Engineer: The target is a glycosyltransferase family 2 protein from Enterobacteriaceae, possibly just one domain of it: MSETSLVSVYITTRNRPDMLDRALASLTKQTFRNFEVLICNDNSEAKYLSYYTNVIEKYNNSFNGLVYIVNENTMGACYSRNILIHQAKGEFVTGLDDDDYFFRKDLNFLFHLVS

The starting design is a 94-residue minibinder: SRLRKFLLNRMLDILFDAYAEIKKTGDEELIEKAKDLFHRIMVAQRKYVKGKISYDELRRRVREAFEKYDEPEFRPFRKPIEDFMEEVHRRKNQ

Computed backbone of the complex, before any changes:
Amino acid sequence: MSETSLVSVYITTRNRPDMLDRALASLTKQTFRNFEVLICNDNSEAKYLSYYTNVIEKYNNSFNGLVYIVNENTMGACYSRNILIHQAKGEFVTGLDDDDYFFRKDLNFLFHLVS
Amino acid sequence: SRLRKFLLNRMLDILFDAYAEIKKTGDEELIEKAKDLFHRIMVAQRKYVKGKISYDELRRRVREAFEKYDEPEFRPFRKPIEDFMEEVHRRKNQ
């Protein structure tokens, strides 16, 4: 079975659609393109719903793959991350938790290592 | 496939931890050397895990990469990397 993406980039998010937008914008600027994006919205408050919808639509065609999951109850970043890792198709998996303003890993270094 | 993915991502984590230590030096030349060193190691490990090269060939390539970049700052990372390579090898042969 052909794997279409080498890297799966997961993002957990809650109540911060602006931060999700910035993370996705950063990913669109990468010259390395062989990755998919998986997002878990951990039951953000209803007032953010339209913002999240707009962000997802903005990037709908920007990546090899885009998966967007919304938890029906607040479960926390660890749980949300595990959902995304389970669905990840990439040979390598990395990500950004909601409260991290830095990727856990230097994204440019990651893409360099696996190129 | 799941074991392969797990083992590759563990090597990735090891190399990231090493790279983080080198970045703390602020030495741009050393950082660039580390990027190439760790890239060479990751490429070799991926080929080994996928069965494209032998374990002896993996060891040779990693040895040569450290010989190319024989920096005191890199020496502490060699044993952890090689120990993990050996652990992967044992798991593949069980």

Where do they meet?

Analyst: The binder's first two helices lie against the target's helical F109, L110, H112, L113 and V114, and its strand residues F92 and V93. Target loops add charged groups at E91, K105 and D106. All structures and outcomes here are computed rather than measured, with changes in binding judged by how a prediction model rates each variant's interface.

Engineer: The first step is Y19F/F38M. Binder Y19 in helix 1 and F38 in helix 2 both touch target F109. What happens?

Analyst: The predicted effect is strongly negative, and the variant cannot be placed on the target with confidence. One swap removes a hydroxyl and the other an aromatic ring, which may loosen the fit around F109.

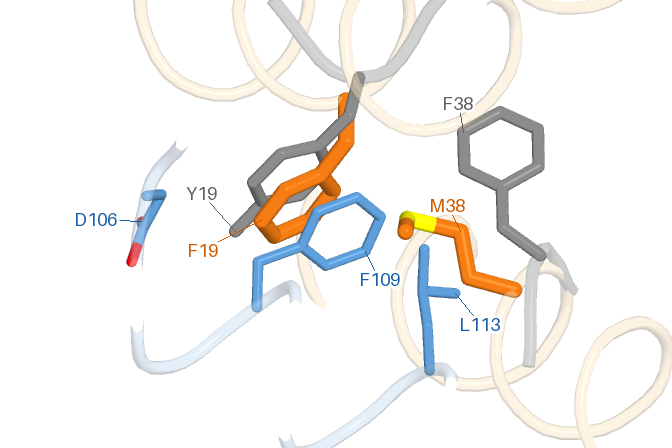
Y19F/F38M overlaid on the earlier pose near D106, F109 and L113, with old side chains gray, new ones orange and target residues blue. The close-ups each come from a single predicted structure, whose polar contacts are dashed; the text goes by what most predictions agree on, which may be fewer bonds.

Engineer: What about F16Y/Y19W? Binder F16, in helix 1, touches target K105, D106, F109, L110 and L113, with Y19 beside it on F109.

Analyst: That has a large negative predicted effect, with no reliable pose. Both side chains grow, so crowding near target F109 is plausible.

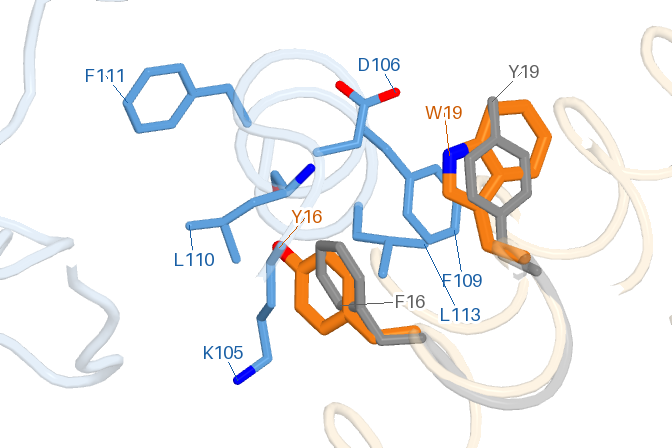
F16Y/Y19W overlaid on the earlier pose, with target K105, D106, F109, L110 and L113.

Engineer: K35T/H39M is in helix 2. K35 lies against target F109 and has a backbone hydrogen bond with H112, while H39 rests on target H112 and L113.

Analyst: The prediction is sharply negative, and the binder's placement becomes uncertain. Threonine is short and less suited to helices, and methionine lacks histidine's polar ring. Either could matter.

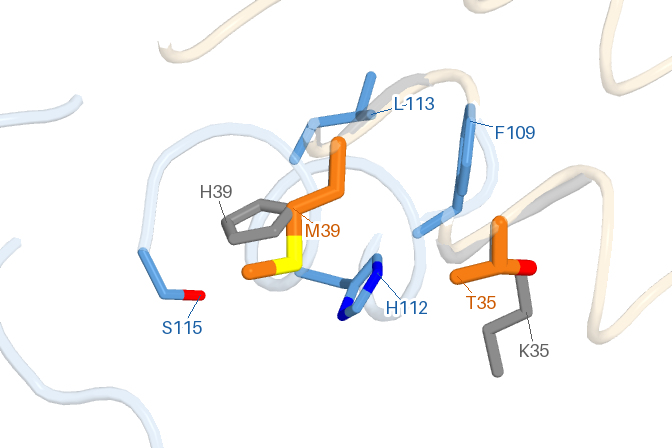
K35T/H39M overlaid on the earlier pose, with target F109, H112 and L113.

Engineer: And H39V/R46M? Besides H39, this replaces helix 2's R46, which forms a salt bridge with target E91, touches F92 and hydrogen-bonds to the V114 backbone.

Analyst: The predicted effect is heavily negative, leaving no trustworthy complex. Methionine cannot supply arginine's charge or hydrogen-bond donors, and valine has less reach than histidine, so both are suspects.

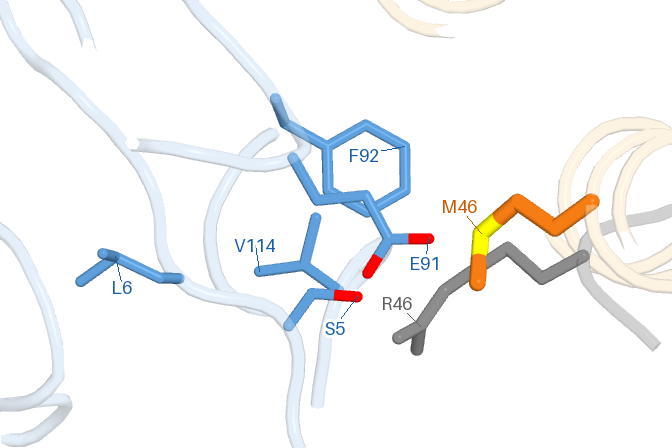
R46M, with target E91, F92 and V114.

Engineer: Y19F/R46Q changes the tyrosine on target F109 and that same bridging arginine. How does it fare?

Analyst: Its predicted effect is negative. F19 still touches target F109. Q46 keeps F92 and hydrogen-bonds to target S5, but gives up the links to E91 and V114. Elsewhere, binder K5 gains contact with E91 and binder K35 leaves F109. The lost salt bridge is a likely cost, though Y19F may contribute.

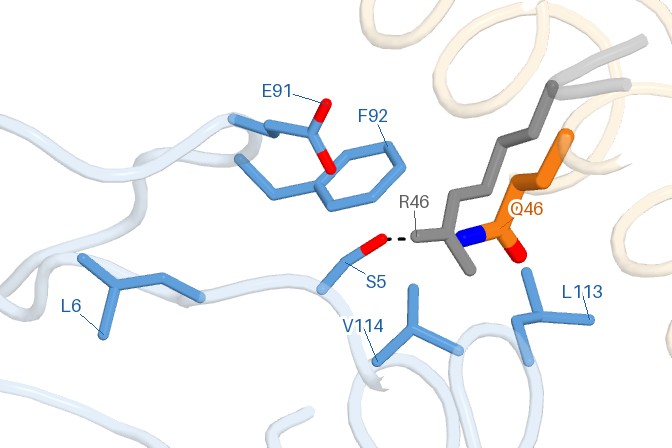
R46Q, with target S5, E91, F92 and V114.

Engineer: Y19F/M42E pairs that swap by target F109 with one at M42, which sits against target F92 from helix 2.

Analyst: The model cannot settle on a pose, and the predicted effect is strongly negative. Y19F kept a pose alongside R46Q, so suspicion leans toward glutamate, a charge that would be costly to bury against F92.

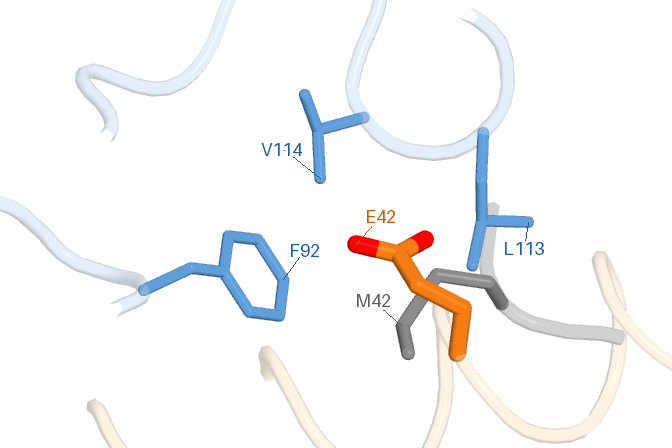
M42E, with target F92, L113 and V114.

Engineer: How about K5E/H39N? Binder K5, early in helix 1, hydrogen-bonds to the backbone of target A88 and G90. H39 is the histidine on target H112 and L113.

Analyst: It is very negative in the prediction, with no dependable placement. Glutamate cannot donate to backbone carbonyls as lysine can, and target E91 may repel it. Asparagine also offers less surface than histidine.

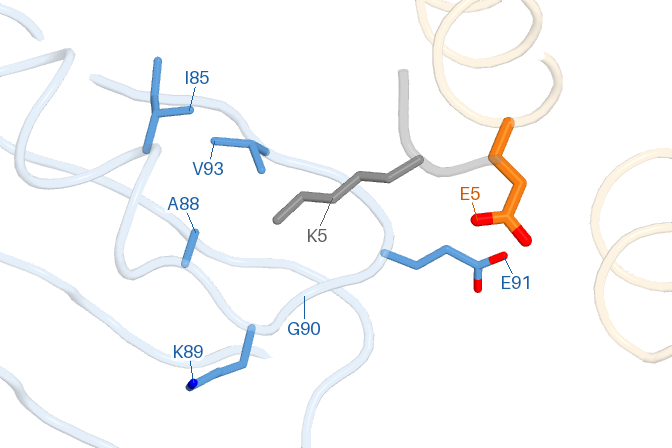
K5E overlaid on the earlier pose, with target A88, G90 and E91.

Engineer: L12R/F16Y changes neighboring turns of helix 1. L12 touches target L110 and L113, as F16 does.

Analyst: The predicted effect is far into the negative, and the pose is unresolved. A charge and a hydroxyl both arrive beside the target's leucines, which probably prefer hydrocarbon partners.

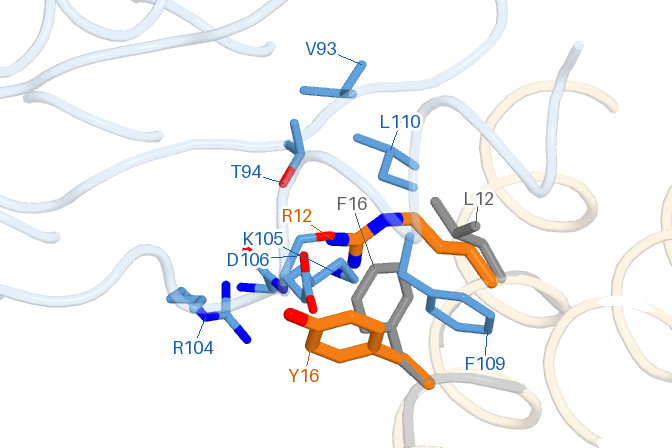
L12R/F16Y overlaid on the earlier pose, with target K105, D106, F109 and L110.

Engineer: F38R/H39F replaces the ring on target F109 and the ring on target H112 and L113. What follows?

Analyst: A large negative predicted effect, without a credible pose. Arginine may be too polar for the spot beside F109, while phenylalanine preserves a ring at 39 but cannot hydrogen-bond through it.

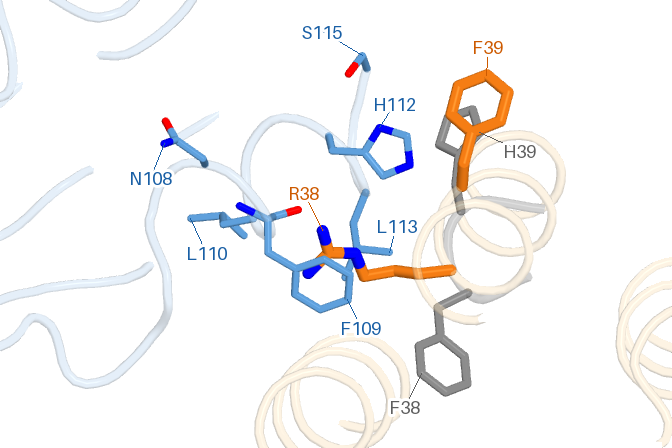
F38R/H39F overlaid on the earlier pose, with target F109, H112 and L113.

Engineer: Now K23L/F38H. Helix 1's K23 forms a salt bridge with target D106, and F38 meets target F109.

Analyst: Confidence in the pose disappears, and the predicted effect is markedly negative. Leucine cannot pair with aspartate, and histidine is a smaller, more polar partner for F109. Their shares cannot be separated.

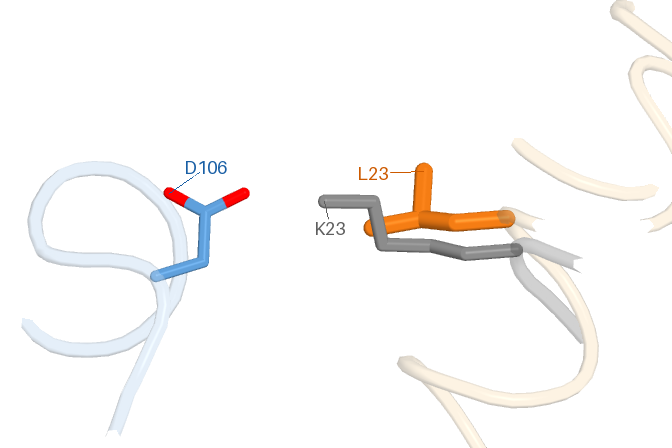
K23L overlaid on the earlier pose, with target D106.

Engineer: What does L15Y/D36L do? L15 in helix 1 touches target L113, and D36 in helix 2 only grazes target H112.

Analyst: It has a strongly negative predicted effect and yields no convincing complex. Tyrosine may be too bulky beside L113, although losing the aspartate could also matter.

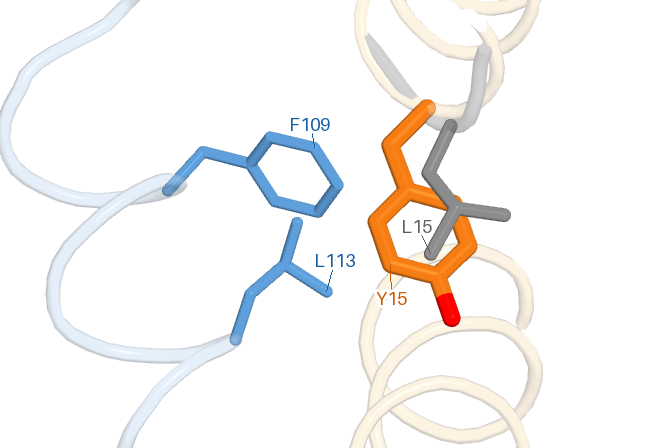
L15Y overlaid on the earlier pose, with target F109 and L113.

Engineer: M42E/R46K alters two binder residues on target F92, including the arginine that also holds E91 and the V114 backbone.

Analyst: The prediction turns steeply negative, with the placement in doubt. Lysine retains the charge but has fewer hydrogen-bond donors. Both M42E variants lose the pose, which fits a need for a nonpolar residue there without proving it.

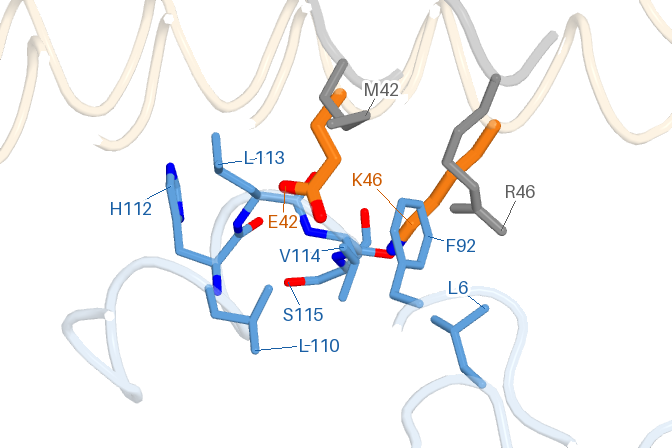
M42E/R46K overlaid on the earlier pose, with target F92, L113 and V114.

Engineer: F16W/F38Y keeps both positions aromatic. The two original phenylalanines share target F109.

Analyst: The predicted effect is severely negative, and no firm pose emerges. There may be little room for larger side chains around F109. None of the steps so far is kept, so the start remains the best design so far.

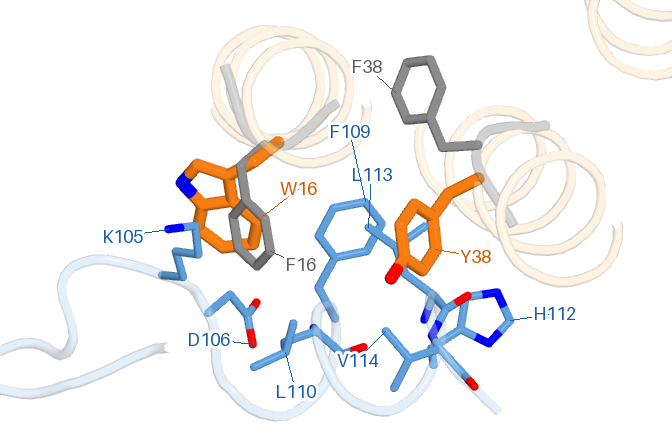
F16W/F38Y overlaid on the earlier pose, with target D106, F109, L110 and L113.

Engineer: What about F6Y/K50H? F6 in helix 1 has no lasting target contact, and K50 in helix 2 forms a salt bridge with target E91.

Analyst: The predicted effect is positive, making this the best design so far. H50 hydrogen-bonds to E91, Y6 remains off the interface, and binder D13 loses its salt bridge with target K105. The less flexible histidine might suit E91, but these contacts don't clearly explain the gain, and neither swap is isolated.

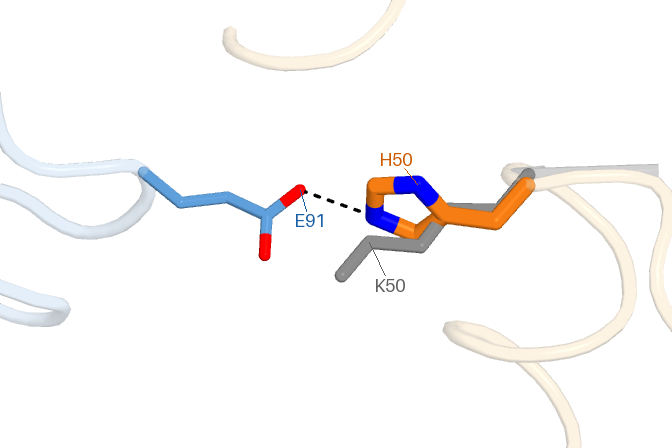
K50H, with target E91.

Engineer: On that design comes F16L/M85I. Here F16 touches target D106, F109 and L110, while binder M85 in helix 4 makes no consistent target contact.

Analyst: This is positive in the prediction, and both swaps carry forward. L16 keeps F109 and L110 but no longer reaches D106. A smaller nonpolar side chain may fit more easily there. Binder I85 stays off the target, though it could act through the fold.

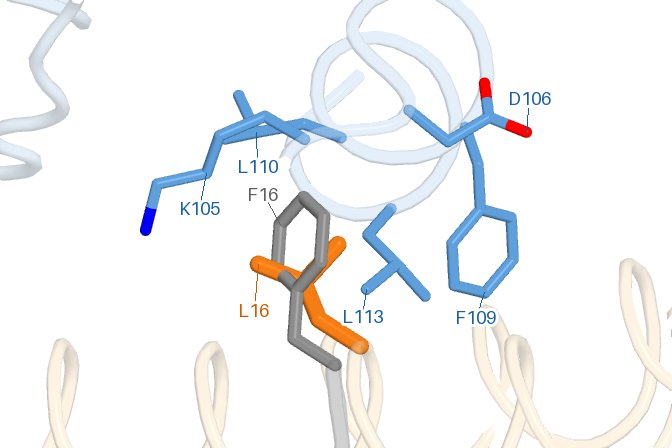
F16L, with target D106, F109 and L110.

Engineer: Then L16M/E86K. L16 rests on target F109 and L110, and binder E86, in helix 4, has no regular partner on the target.

Analyst: The pair has a positive predicted effect and gives the best design so far. M16 holds F109 and L110 and adds target L113, perhaps because a flexible, unbranched chain can follow that surface. K86 makes no lasting contact, but its charge reversal may contribute.

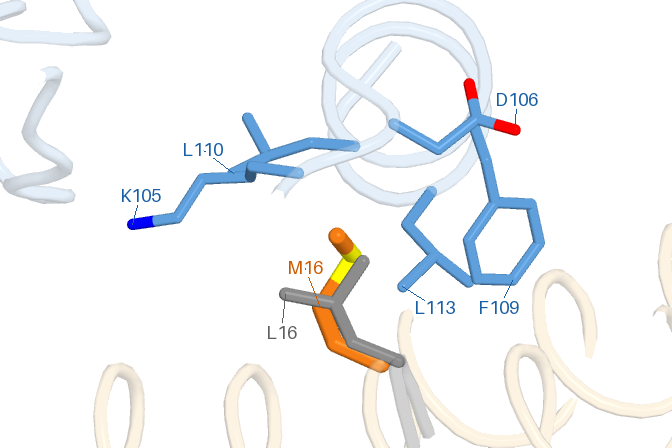
L16M, with target F109, L110 and L113.

Engineer: How does that design take K5E/D36W? K5 bonds to the backbone of target A88 and G90 and now lies against E91. D36 just brushes target H112.

Analyst: The predicted effect is strongly negative, with no secure pose, so neither swap stays. As before, glutamate would forfeit the backbone bonds and face E91's like charge. The bulky tryptophan may add trouble of its own.

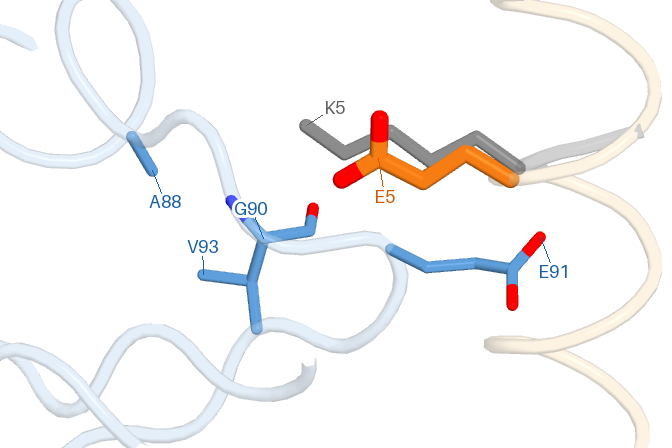
K5E overlaid on the earlier pose, with target A88, G90 and E91.

Engineer: M16F/H50K restores two starting residues. M16 touches target F109, L110 and L113, and H50 hydrogen-bonds to target E91.

Analyst: That has a large negative predicted effect and is dropped. F16 keeps F109 and L110 and reaches target K105 and D106, but loses L113. K50 regains the salt bridge. Since binder Y6, I85 and K86 are all still present, M16, H50 or both appear to matter.

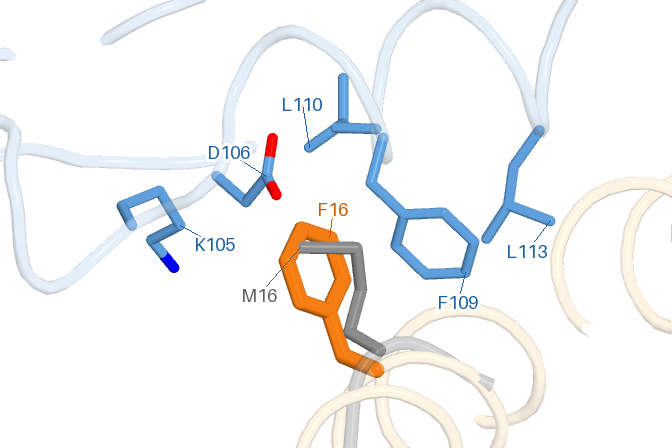
M16F, with target K105, D106, F109, L110 and L113.

Engineer: Which design is best overall?

Analyst: The one carrying F6Y/F16M/K50H/M85I/E86K, which is predicted to be far better than the start and has a confidently modelled interface: SRLRKYLLNRMLDILMDAYAEIKKTGDEELIEKAKDLFHRIMVAQRKYVHGKISYDELRRRVREAFEKYDEPEFRPFRKPIEDFIKEVHRRKNQ

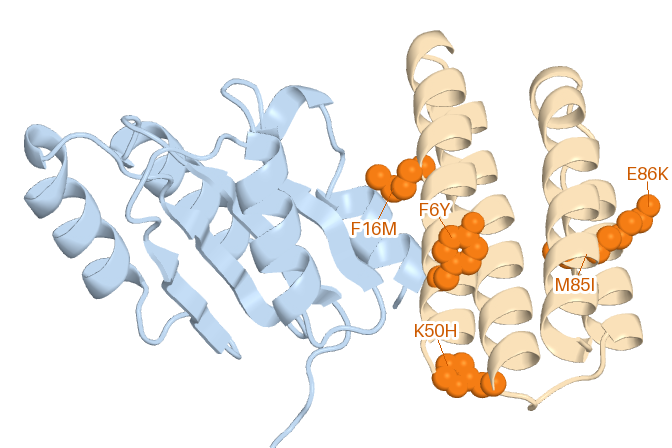
The whole final complex, with the target pale blue, the binder pale orange and side chains that differ from the start as orange spheres.

Engineer: So what does this target want from a binder?

Analyst: The predictions favor a nonpolar center. Binder L8, L12, L15, M16 and M42 cover target F92, F109, L110 and L113, with aromatic Y19 and F38 on F109. At 16, the favored design has flexible methionine rather than a ring.

Around that center, they favor hydrogen-bond donors. Binder K5, N9, H39 and R46 bond to the target's backbone, R46 and H50 engage target E91, and K23 pairs with target D106. Binder K35 lies along F109 and has a backbone bond with H112.

They disfavor variants with charges at binder positions 12, 38 or 42, larger rings at 15, 16, 19 or 38, glutamate at 5, or replacements for H39 and R46. Every step pairs two swaps, so these are patterns rather than verdicts on single residues. Keeping a salt bridge is no guarantee either: the favored design does without those from binder positions 13 and 50.